The surface that the binder covers belongs to a DNA-binding transcriptional regulator of the AcrR family from Tindallia, and it is formed mostly by helices with one acidic loop beside them. Proteins of this family typically grip DNA through a helix-turn-helix near the N-terminus. The binder is a minibinder of 89 residues. Every structure and every binding outcome described here was computed, and none was measured in a laboratory.

Target sequence: MDAVAQEAEISKGGLLHYFKSKEALVKAMVEYTSESYREGVEQRVAHEELEKGMWTRSLIAETFEQAYDEEELNASFLMAVAMKPELLEPIKNAYKHWQQKIEKDGLDPIEASILRLAIDGLWMNKLMGLYQFDESLLHHVYERMIQKTMMMKPAIEEKKEEETKDE

Starting binder sequence: MSRRRRRRRGSSAGSSGIDSILSRMVQEVLIILTKFFDGEMDDEDERILRSLLPEVEDLLEEAREKGSERHVELLEILLDVIKSLLASR

Co-folded model of the target and the binder:
């Protein structure tokens, strides 16, 4: 028992309640953020006209939109890591789900995964405040990533070598 | 040729503006919660919580009317924490 508990007359029950409240709020914020991101991606996919790459493009677009929203810096993620890594479980489940989607997106899954890793890096950079990218540069990076999903060849071999002779 | 029947059951109002508001409220409450643990919660922190309380209650009522489950879940926890902190005074 530390000096804070004695000075404030905080019982062991009071300390336990405080800790559970902090954990609950951090967990709730992690869950809220994960669900908000998922909803944004799904809405973008629903409005995609081109099926090929629609999940990859939607993930890119949603991540960049959230990166521009400076108010979405979420200290709760950092607190979850420091307190209890299990609080990140909804995010881990979402990452598995997104990886499965982009691997079946009709793009080269290696190239799509490179793009996914890049947006993960952008998100982590913003979350931890490691580097402040110039907005013009980020816009051009975004445009290039989107363009790649439009021009990328599928990895699927085209086993169309029919015996058709050209005529 | 599958024709999509659009379900009109829209989520009519989930705005990204509310996401920013909720994030700021959560951060502010977390700061005060930490101060409470350190024995440093003061009258100004209490005033902040009292001003947040009706805002959270209004947002929660609105979220319930719109059926926004993710907003309801977060707001209920936020409200419980605010009330617990205020009850500690």
């Amino acid at each position: 028992m530390d000096a804070v508990a004695q000075e404030a007359e905080i019982s062991k029950g009071g300390l336990l309640h405080y800790f559970k409240s902090k954990e609950a709020l951090v967990k709730a914020m992690v869950e809220y953020t994960s669900e908000s991101y998922r909803e944004g991606v799904e809405q973008r996919v629903a409005h995609e006209e081109l099926e090929k790459g629609m999940w990859t493009r939607s993930l890119i677009a949603e991540t960049f939109e959230q990166a521009y929203d400076e108010e979405e810096l979420n200290a709760s993620f950092l607190m979850a890591v420091a307190m209890k890594p299990e609080l990140l479980e909804p995010i881990k489940n979402a990452y598995k789900h997104w990886q499965q989607k982009i691997e079946k997106d009709g793009l080269d899954p290696i190239e799509a995964s490179i793009l996914r890793l890049a947006i993960d890096g952008l998100w982590m950079n913003k979350l931890m405040g490691l580097y402040q990218f110039d907005e013009s540069l980020l816009h051009h990076v975004y445009e290039r990533m989107i363009q790649k999903t439009m021009m990328m060849k599928p990895a699927i071999e085209e086993k169309k070598e029919e015996e058709t002779k050209d005529e | 040729m599958s024709r999509r029947r659009r379900r009109r059951r829209g989520s009519s109002a989930g705005s990204s503006g509310i996401d920013s508001i909720l994030s700021r409220m959560v951060q502010e409450v977390l700061i005060i919660l930490t101060k409470f643990f350190d024995g440093e919660m003061d009258d100004e922190d209490e005033r902040i919580l009292r001003s947040l309380l009706p805002e959270v209650e209004d947002l929660l009522e609105e979220a319930r009317e719109k059926g926004s489950e993710r907003h309801v879940e977060l707001l209920e926890i936020l409200l419980d924490v605010i009330k617990s902190l205020l009850a500690s005074r």

The middle of the target's site was greasy, with Leu15, Tyr18, Phe19, Leu25, Ala28, Met29 and Tyr32. Acidic residues lay around it: Glu31 and Glu35 on a helix, Glu65 and Asp69 on another, Glu71 and Glu72 in the loop. Lys22 was a basic exception. The starting binder met this surface with its helices 2 and 4. From helix 2, Val26, Val29 and Leu30 lay against target Leu25, while Leu33, Phe36 and Phe37 reached Tyr18. From helix 4, Leu74 covered Ala28, Met29 and Tyr32, and Ile77 and Leu78 met Leu25. Polar contacts sat at the edges, where binder Asp19 and His71 hydrogen-bonded to Tyr32 and Ser84 to His17.

The first variant carried two replacements on binder helix 2, p.Ser20Asp and p.Val26Ile. Ser20 made only a faint contact with target Glu71, and Val26 packed against Leu25 and Met29. Computed binding went down, and the parent was kept. No reliable pose came with the variant, so its new contacts could not be read. One possible reason is charge, since Asp20 would have put a negative group near the acidic loop.

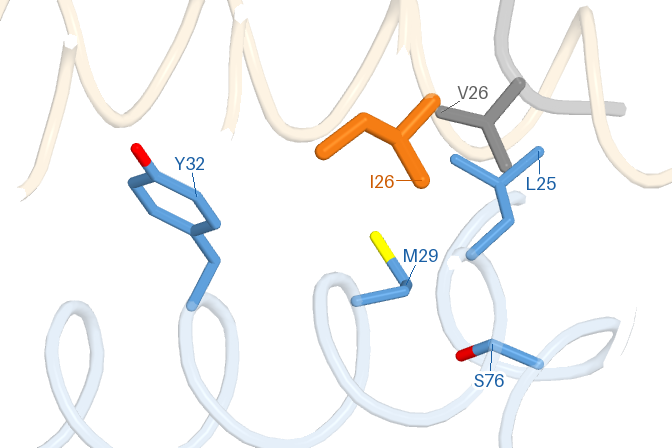
Close-up of p.Val26Ile with target Leu25, Met29, Tyr32 and Ser76; the old side chain is gray, the new one orange and the target's residues blue. Only one of the repeated predictions is pictured each time, with dashes for its possible hydrogen bonds; the discussion ignores those that don't recur across predictions.

Next, p.Arg24Phe on helix 2 was combined with p.Arg70Gln on helix 4. Arg24 had no steady partner on the target, whereas Arg70 lay against Glu35. Computed binding went down again, and the parent stayed as it was. The pose was too uncertain to interpret. Both replacements removed a positive charge facing an acidic surface, which may have contributed, but the pair could not be separated.

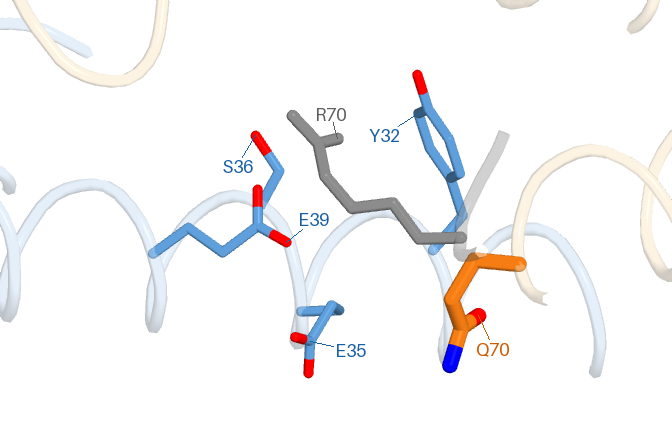
Close-up of p.Arg70Gln with target Tyr32, Glu35, Ser36 and Glu39.

The same helix 4 position was then changed alone, by p.Arg70Lys. The parent's Arg70 packed against target Glu35. Computed binding went up, and the variant became the parent. Lys70 made only light contact with Tyr32 and Glu35, and the pose shifted so that binder Glu73 no longer sat close to the like-charged Glu31. The contacts alone did not account for the gain, though Lys70 did keep a positive charge beside acidic residues.

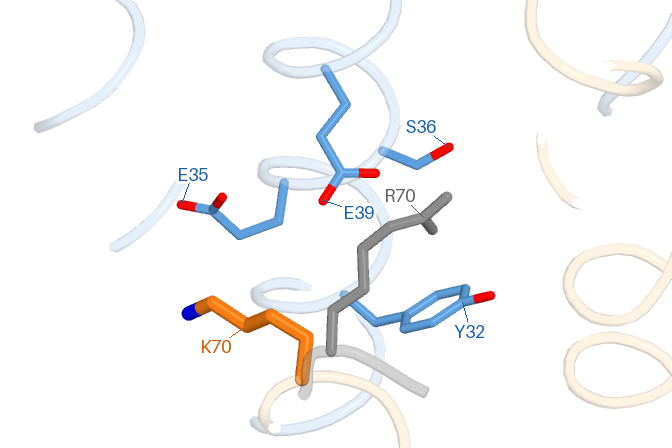
Close-up of p.Arg70Lys with target Tyr32, Glu35, Ser36 and Glu39.

Two helix 4 residues facing Tyr32 were exchanged together, p.His71Phe and p.Leu74Phe. His71 hydrogen-bonded to Tyr32 and packed on it, and Leu74 filled the space over Ala28, Met29 and Tyr32. Computed binding went down by a wide margin, so the parent was unchanged. No dependable pose emerged. Phenylalanine cannot replace a side-chain hydrogen bond and is bulkier than leucine; either change, or both, may have been at fault.

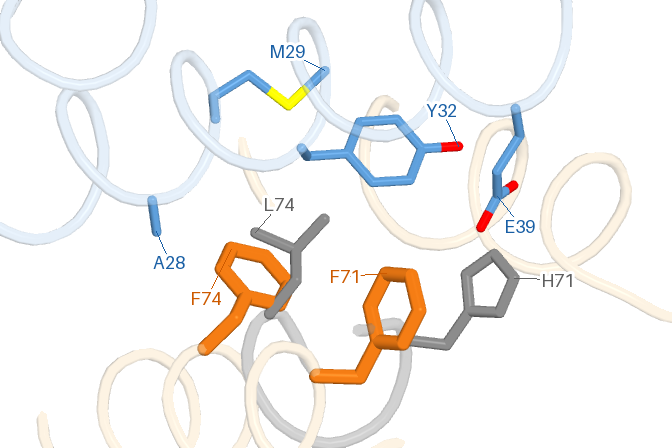
Close-up of p.Leu74Phe and p.His71Phe with target Ala28, Met29, Tyr32 and Glu39.

p.Leu74Phe was also tried with p.Leu78Glu, one helical turn further along. Leu74 had the contacts just described, and Leu78 packed against target Leu25. This variant, too, sent computed binding down sharply and was not carried forward. The placement could not be trusted. A charged glutamate would suit greasy Leu25 poorly, but the pairing left the share of each replacement open.

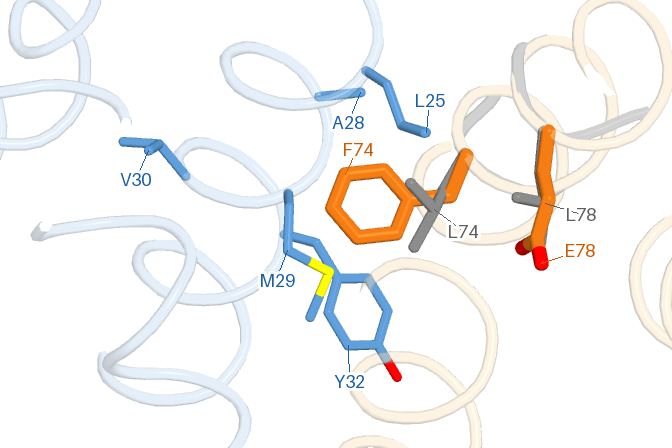
Close-up of p.Leu74Phe and p.Leu78Glu, with the variant laid onto the earlier design's pose, near target Leu25, Ala28, Met29, Val30 and Tyr32.

Attention moved to helix 2 with p.Ser23Asn and p.Thr34Asp. Ser23 packed against Leu73 in the target's loop, and Thr34 hydrogen-bonded to Lys22. Computed binding went up by a large amount, and both replacements entered the parent. Asn23 now packed against Met29 and Glu72 and hydrogen-bonded to the backbone of Glu72. Asp34 formed a salt bridge with Lys22 and a hydrogen bond to Tyr18. An acid opposite the site's basic residue was a plausible part of the gain, although the two replacements arrived together.

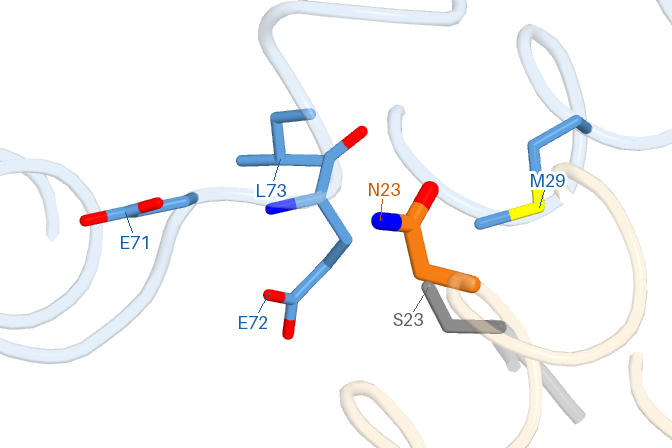
Close-up of p.Ser23Asn with target Met29, Glu71, Glu72 and Leu73.

A triple variant followed, with p.Arg3Gly and p.Arg9Lys on helix 1 and p.Leu74Ala on helix 4. Arg3 grazed Tyr68, Arg9 grazed Gln43, and Leu74 packed on Ala28, Met29 and Tyr32. Computed binding went down, leaving the parent in place. Gly3 and Lys9 had no steady target contact, and Ala74 kept only a slight touch on Tyr32. The pose also moved, costing Ser84 its hydrogen bond to His17. The smaller alanine probably left the greasy patch poorly filled, though the helix 1 changes were not ruled out.

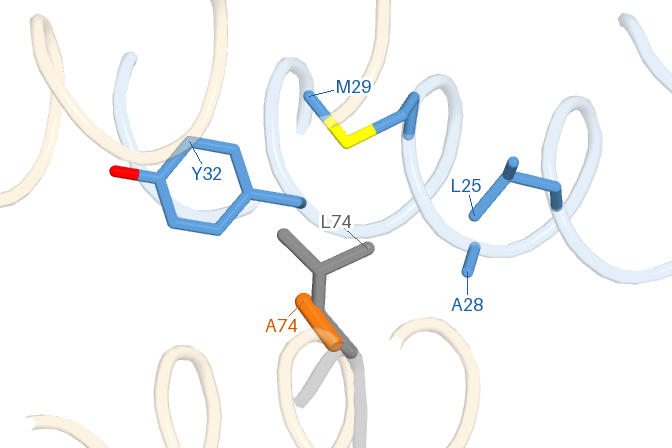
Close-up of p.Leu74Ala with target Leu25, Ala28, Met29 and Tyr32.

Another triple joined p.Ser2Leu, in the binder's leading loop, to p.Leu30Ile and p.Leu33Val on helix 2. Ser2 touched nothing steadily; Leu30 packed against Leu25, Val26 and Met79, and Leu33 against Tyr18, Ser21 and Lys22. Computed binding went down, and the parent held. Leu2 found no partner either. Ile30 packed on Lys22, Leu25 and Met79, but Val33 only brushed Tyr18 and Lys22. Valine's smaller size may explain that thinner contact, while the separate effects stayed unknown.

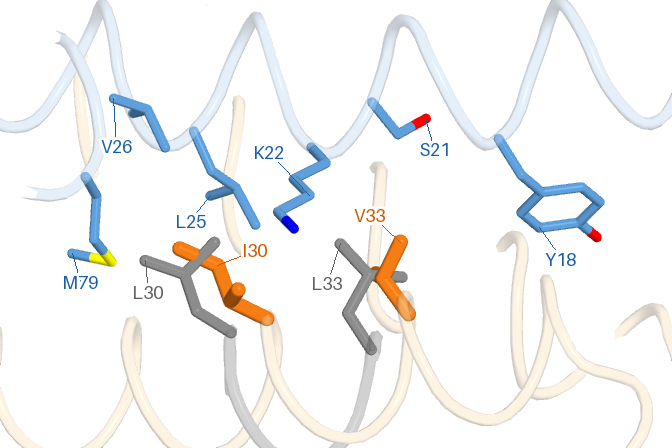
Close-up of p.Leu30Ile and p.Leu33Val with target Tyr18, Ser21, Lys22, Leu25, Val26 and Met79.

Two more helix 2 replacements were paired, p.Leu22Gln and p.Asp34Met. Leu22 packed on target Tyr32, and Asp34 held its salt bridge with Lys22 and hydrogen bond to Tyr18. Computed binding went down steeply, and the parent was retained. There was no trustworthy pose to examine. Methionine has no charge to offer Lys22, a likely contributor, but Gln22 also put a polar group where a greasy one had been.

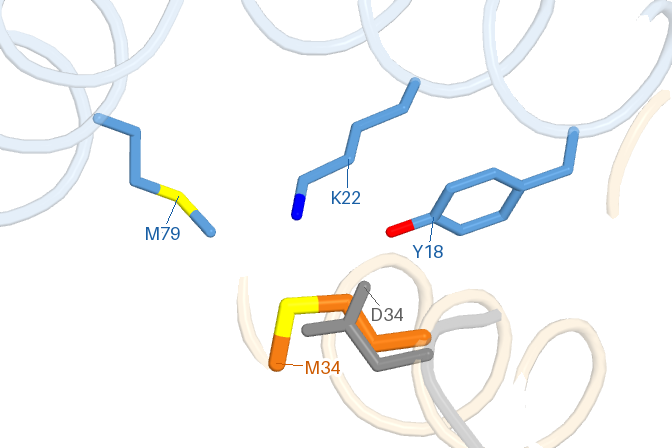
Close-up of p.Asp34Met, with the variant laid onto the earlier design's pose, near target Tyr18, Lys22 and Met79.

p.Arg6Pro on helix 1 was joined to p.Leu78Lys on helix 4. Arg6 lightly touched the acidic pair Glu65 and Asp69, and Leu78 packed against Leu25. Here computed binding went far down, and neither replacement was kept. The pose was again unreliable. Placing a charged lysine against Leu25 was one likely problem, and losing Arg6's charge near two acids may have been another.

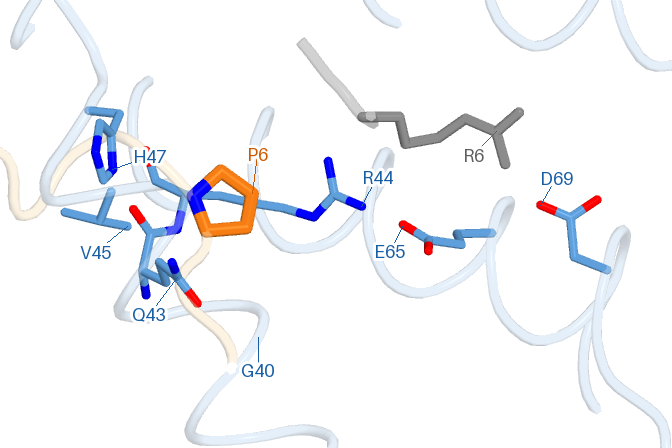
Close-up of p.Arg6Pro, with the variant laid onto the earlier design's pose, near target Gly40, Gln43, Arg44, Val45, His47, Glu65 and Asp69.

Three replacements came next, p.Ser20Arg and p.Phe36Ala on helix 2 and p.His71Arg on helix 4. Ser20 barely met Glu72, Phe36 had no steady target contact in this parent, and His71 hydrogen-bonded to Tyr32 and packed on it. Computed binding went up, and the variant became the parent. Arg20 hydrogen-bonded to the backbone of Asp69 and packed on Glu71. Ala36 rested against Tyr18, and Arg71 kept both contacts with Tyr32. Lys70 exchanged a salt bridge with Glu39 for one with Glu31. Added positive charge near an acidic surface was a reasonable explanation, without showing which replacement mattered most.

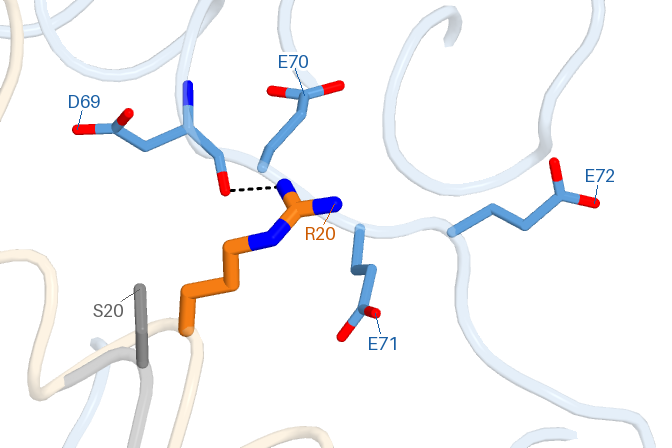
Close-up of p.Ser20Arg with target Asp69, Glu70, Glu71 and Glu72.

From that parent, p.Phe37Ala on helix 2 was combined with p.Glu73Arg on helix 4. Phe37 packed on Leu15, Tyr18 and Phe19, while Glu73 sat near Glu31, a like charge. Computed binding held level, and the parent was not replaced. Ala37 still packed on Tyr18, and Arg73 made no steady contact. In the shifted pose Arg20 gained a salt bridge with Asp69, but Arg71 lost its hydrogen bond to Tyr32. Gains and losses may have offset each other.

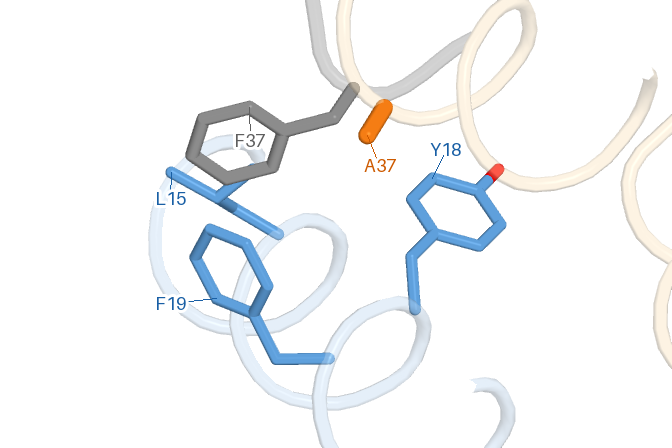
Close-up of p.Phe37Ala with target Leu15, Tyr18 and Phe19.

Neighbouring helix 2 positions were altered by p.Leu33Tyr and p.Asp34Glu. Leu33 packed on Tyr18, Ser21 and Lys22; Asp34 was salt-bridged to Lys22 and hydrogen-bonded to Ser76. Computed binding went down, and the parent remained. Tyr33 kept the packing and added a hydrogen bond to the backbone of Tyr18. Glu34 kept the salt bridge but not the bond to Ser76, and Val29, Ala36 and Ser84 lost contacts elsewhere. The larger side chains may have disturbed the fit.

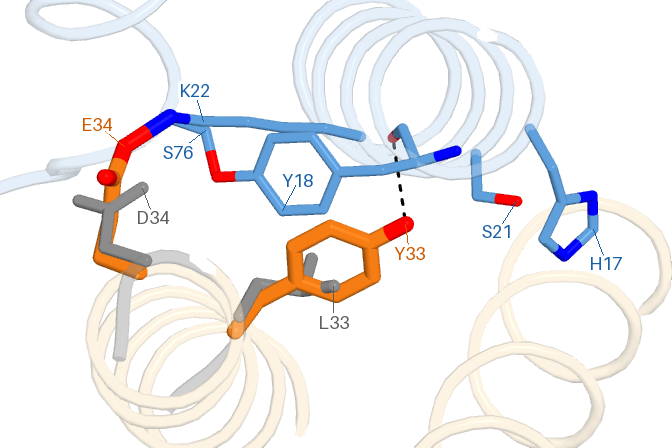
Close-up of p.Leu33Tyr and p.Asp34Glu with target His17, Tyr18, Ser21, Lys22 and Ser76.

p.Leu30Gln on helix 2 was tested with p.Arg71Ile on helix 4. Leu30 packed on Lys22, Leu25, Val26 and Phe77, and Arg71 both hydrogen-bonded to Tyr32 and packed on it. The variant took computed binding far down, so the parent stood. Gln30 only skimmed Lys22, Leu25 and Val26, and Ile71 packed on Tyr32 without the hydrogen bond. A polar side chain in a greasy pocket and a lost polar contact were both plausible causes.

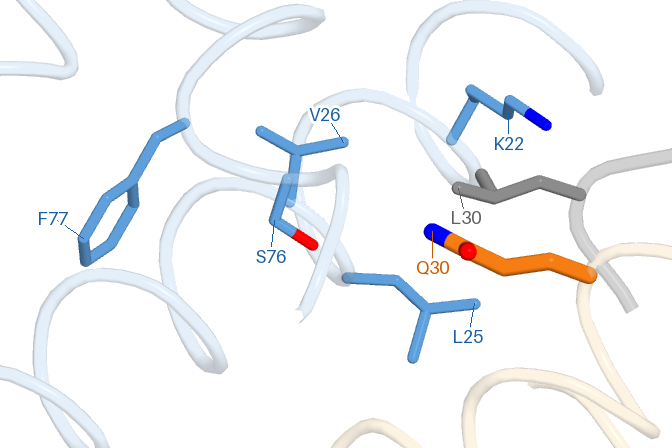
Close-up of p.Leu30Gln with target Lys22, Leu25, Val26, Ser76 and Phe77.

Position 34 was then changed by itself, with p.Asp34Tyr. Asp34 supplied the salt bridge with Lys22 and the hydrogen bond to Ser76. Computed binding went down by a large margin, and the parent kept its aspartate. Tyr34 merely grazed Lys22, and Phe37 lost its packing on Phe19. With no second replacement involved, the drop most likely reflected the missing negative charge opposite Lys22.

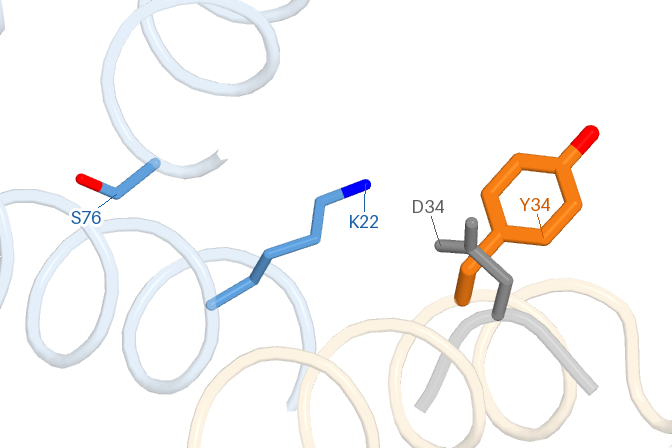
Close-up of p.Asp34Tyr with target Lys22 and Ser76.

A single replacement, p.Phe37Arg, returned to the end of helix 2. Phe37 packed on Leu15, Tyr18 and Phe19. Computed binding barely moved, and the parent was kept. Arg37 still packed on Leu15 and Tyr18 but came close to the like-charged Lys22. The retained packing may have made up for that unfavorable charge.

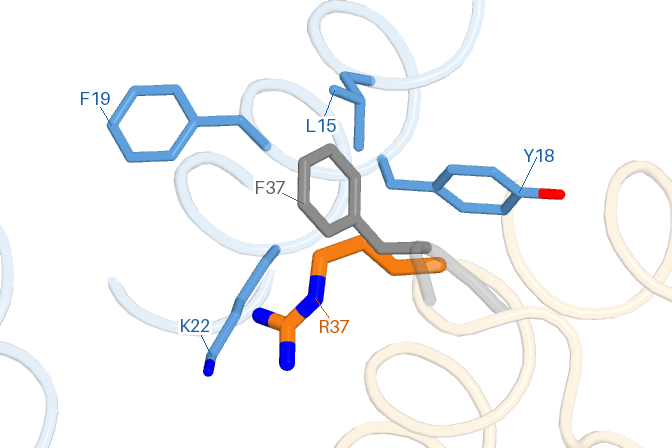
Close-up of p.Phe37Arg with target Leu15, Tyr18, Phe19 and Lys22.

On helix 4, p.Leu78Ile was combined with p.Leu85Asp. Leu78 packed against Leu25, and Leu85 just touched Tyr18. Computed binding stayed about where it was, and the parent was unchanged. Ile78 touched Leu25 more lightly, and Asp85 slightly met His17. Lys70 gained a salt bridge with Glu39, while Val26, Ala36 and Phe37 each lost a contact. Isoleucine stayed greasy, which may be why position 78 tolerated it.

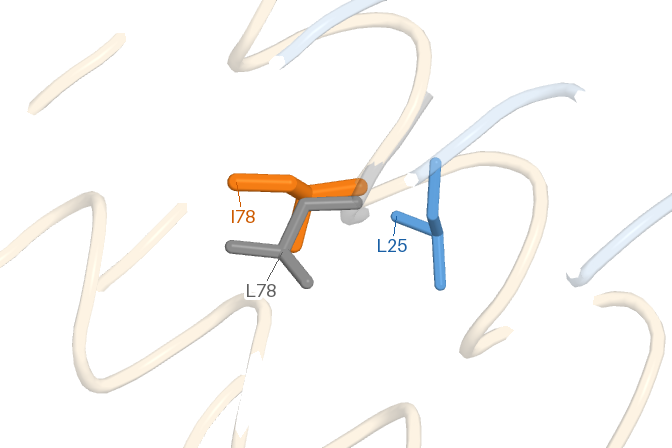
Close-up of p.Leu78Ile with target Leu25.

The best design overall was therefore the parent carrying p.Ser20Arg, p.Ser23Asn, p.Thr34Asp, p.Phe36Ala, p.Arg70Lys and p.His71Arg, with computed binding far above that of the start.

Final binder sequence: MSRRRRRRRGSSAGSSGIDRILNRMVQEVLIILDKAFDGEMDDEDERILRSLLPEVEDLLEEAREKGSEKRVELLEILLDVIKSLLASR

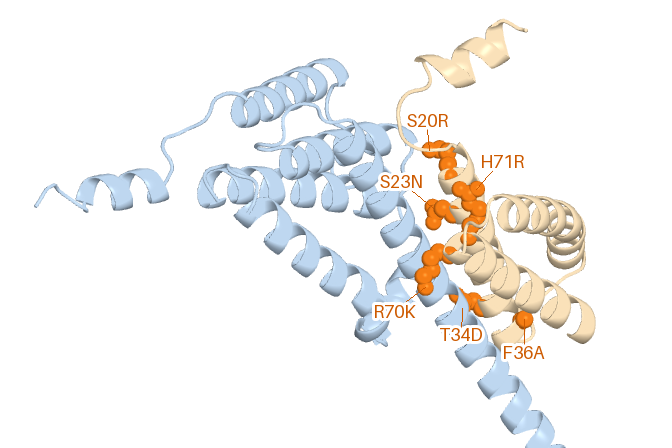
The whole final complex, with the target pale blue, the binder pale orange and the side chains that differ from the start shown as orange spheres.

Taken together, the predictions favor a binder that lays a greasy strip over Tyr18, Leu25, Met29 and Tyr32 and places charges to match its edges. The clearest single position is 34, where aspartate opposite Lys22 is favored and tyrosine is strongly disfavored; glutamate kept the salt bridge, but its variant also changed position 33. Position 70 favors lysine near Glu31 and Glu35. Arginine at 20, beside the acidic loop, and at 71, against Tyr32, appeared in a favored combination, so their separate worth is unproven.

Leucines at 30, 33 and 74 are the safer choice for the greasy strip, since every variant that altered them fell, though always with other replacements present. Position 78 seems to need a greasy side chain: isoleucine was tolerated, while both variants with a charge there fell far. Position 37 is forgiving, as arginine alone cost little and alanine, in a pair, did no better or worse. What to avoid, on these predictions, is charged or polar groups against Leu25, poorly fitting side chains over Ala28 and Met29, and the loss of the negative charge facing Lys22.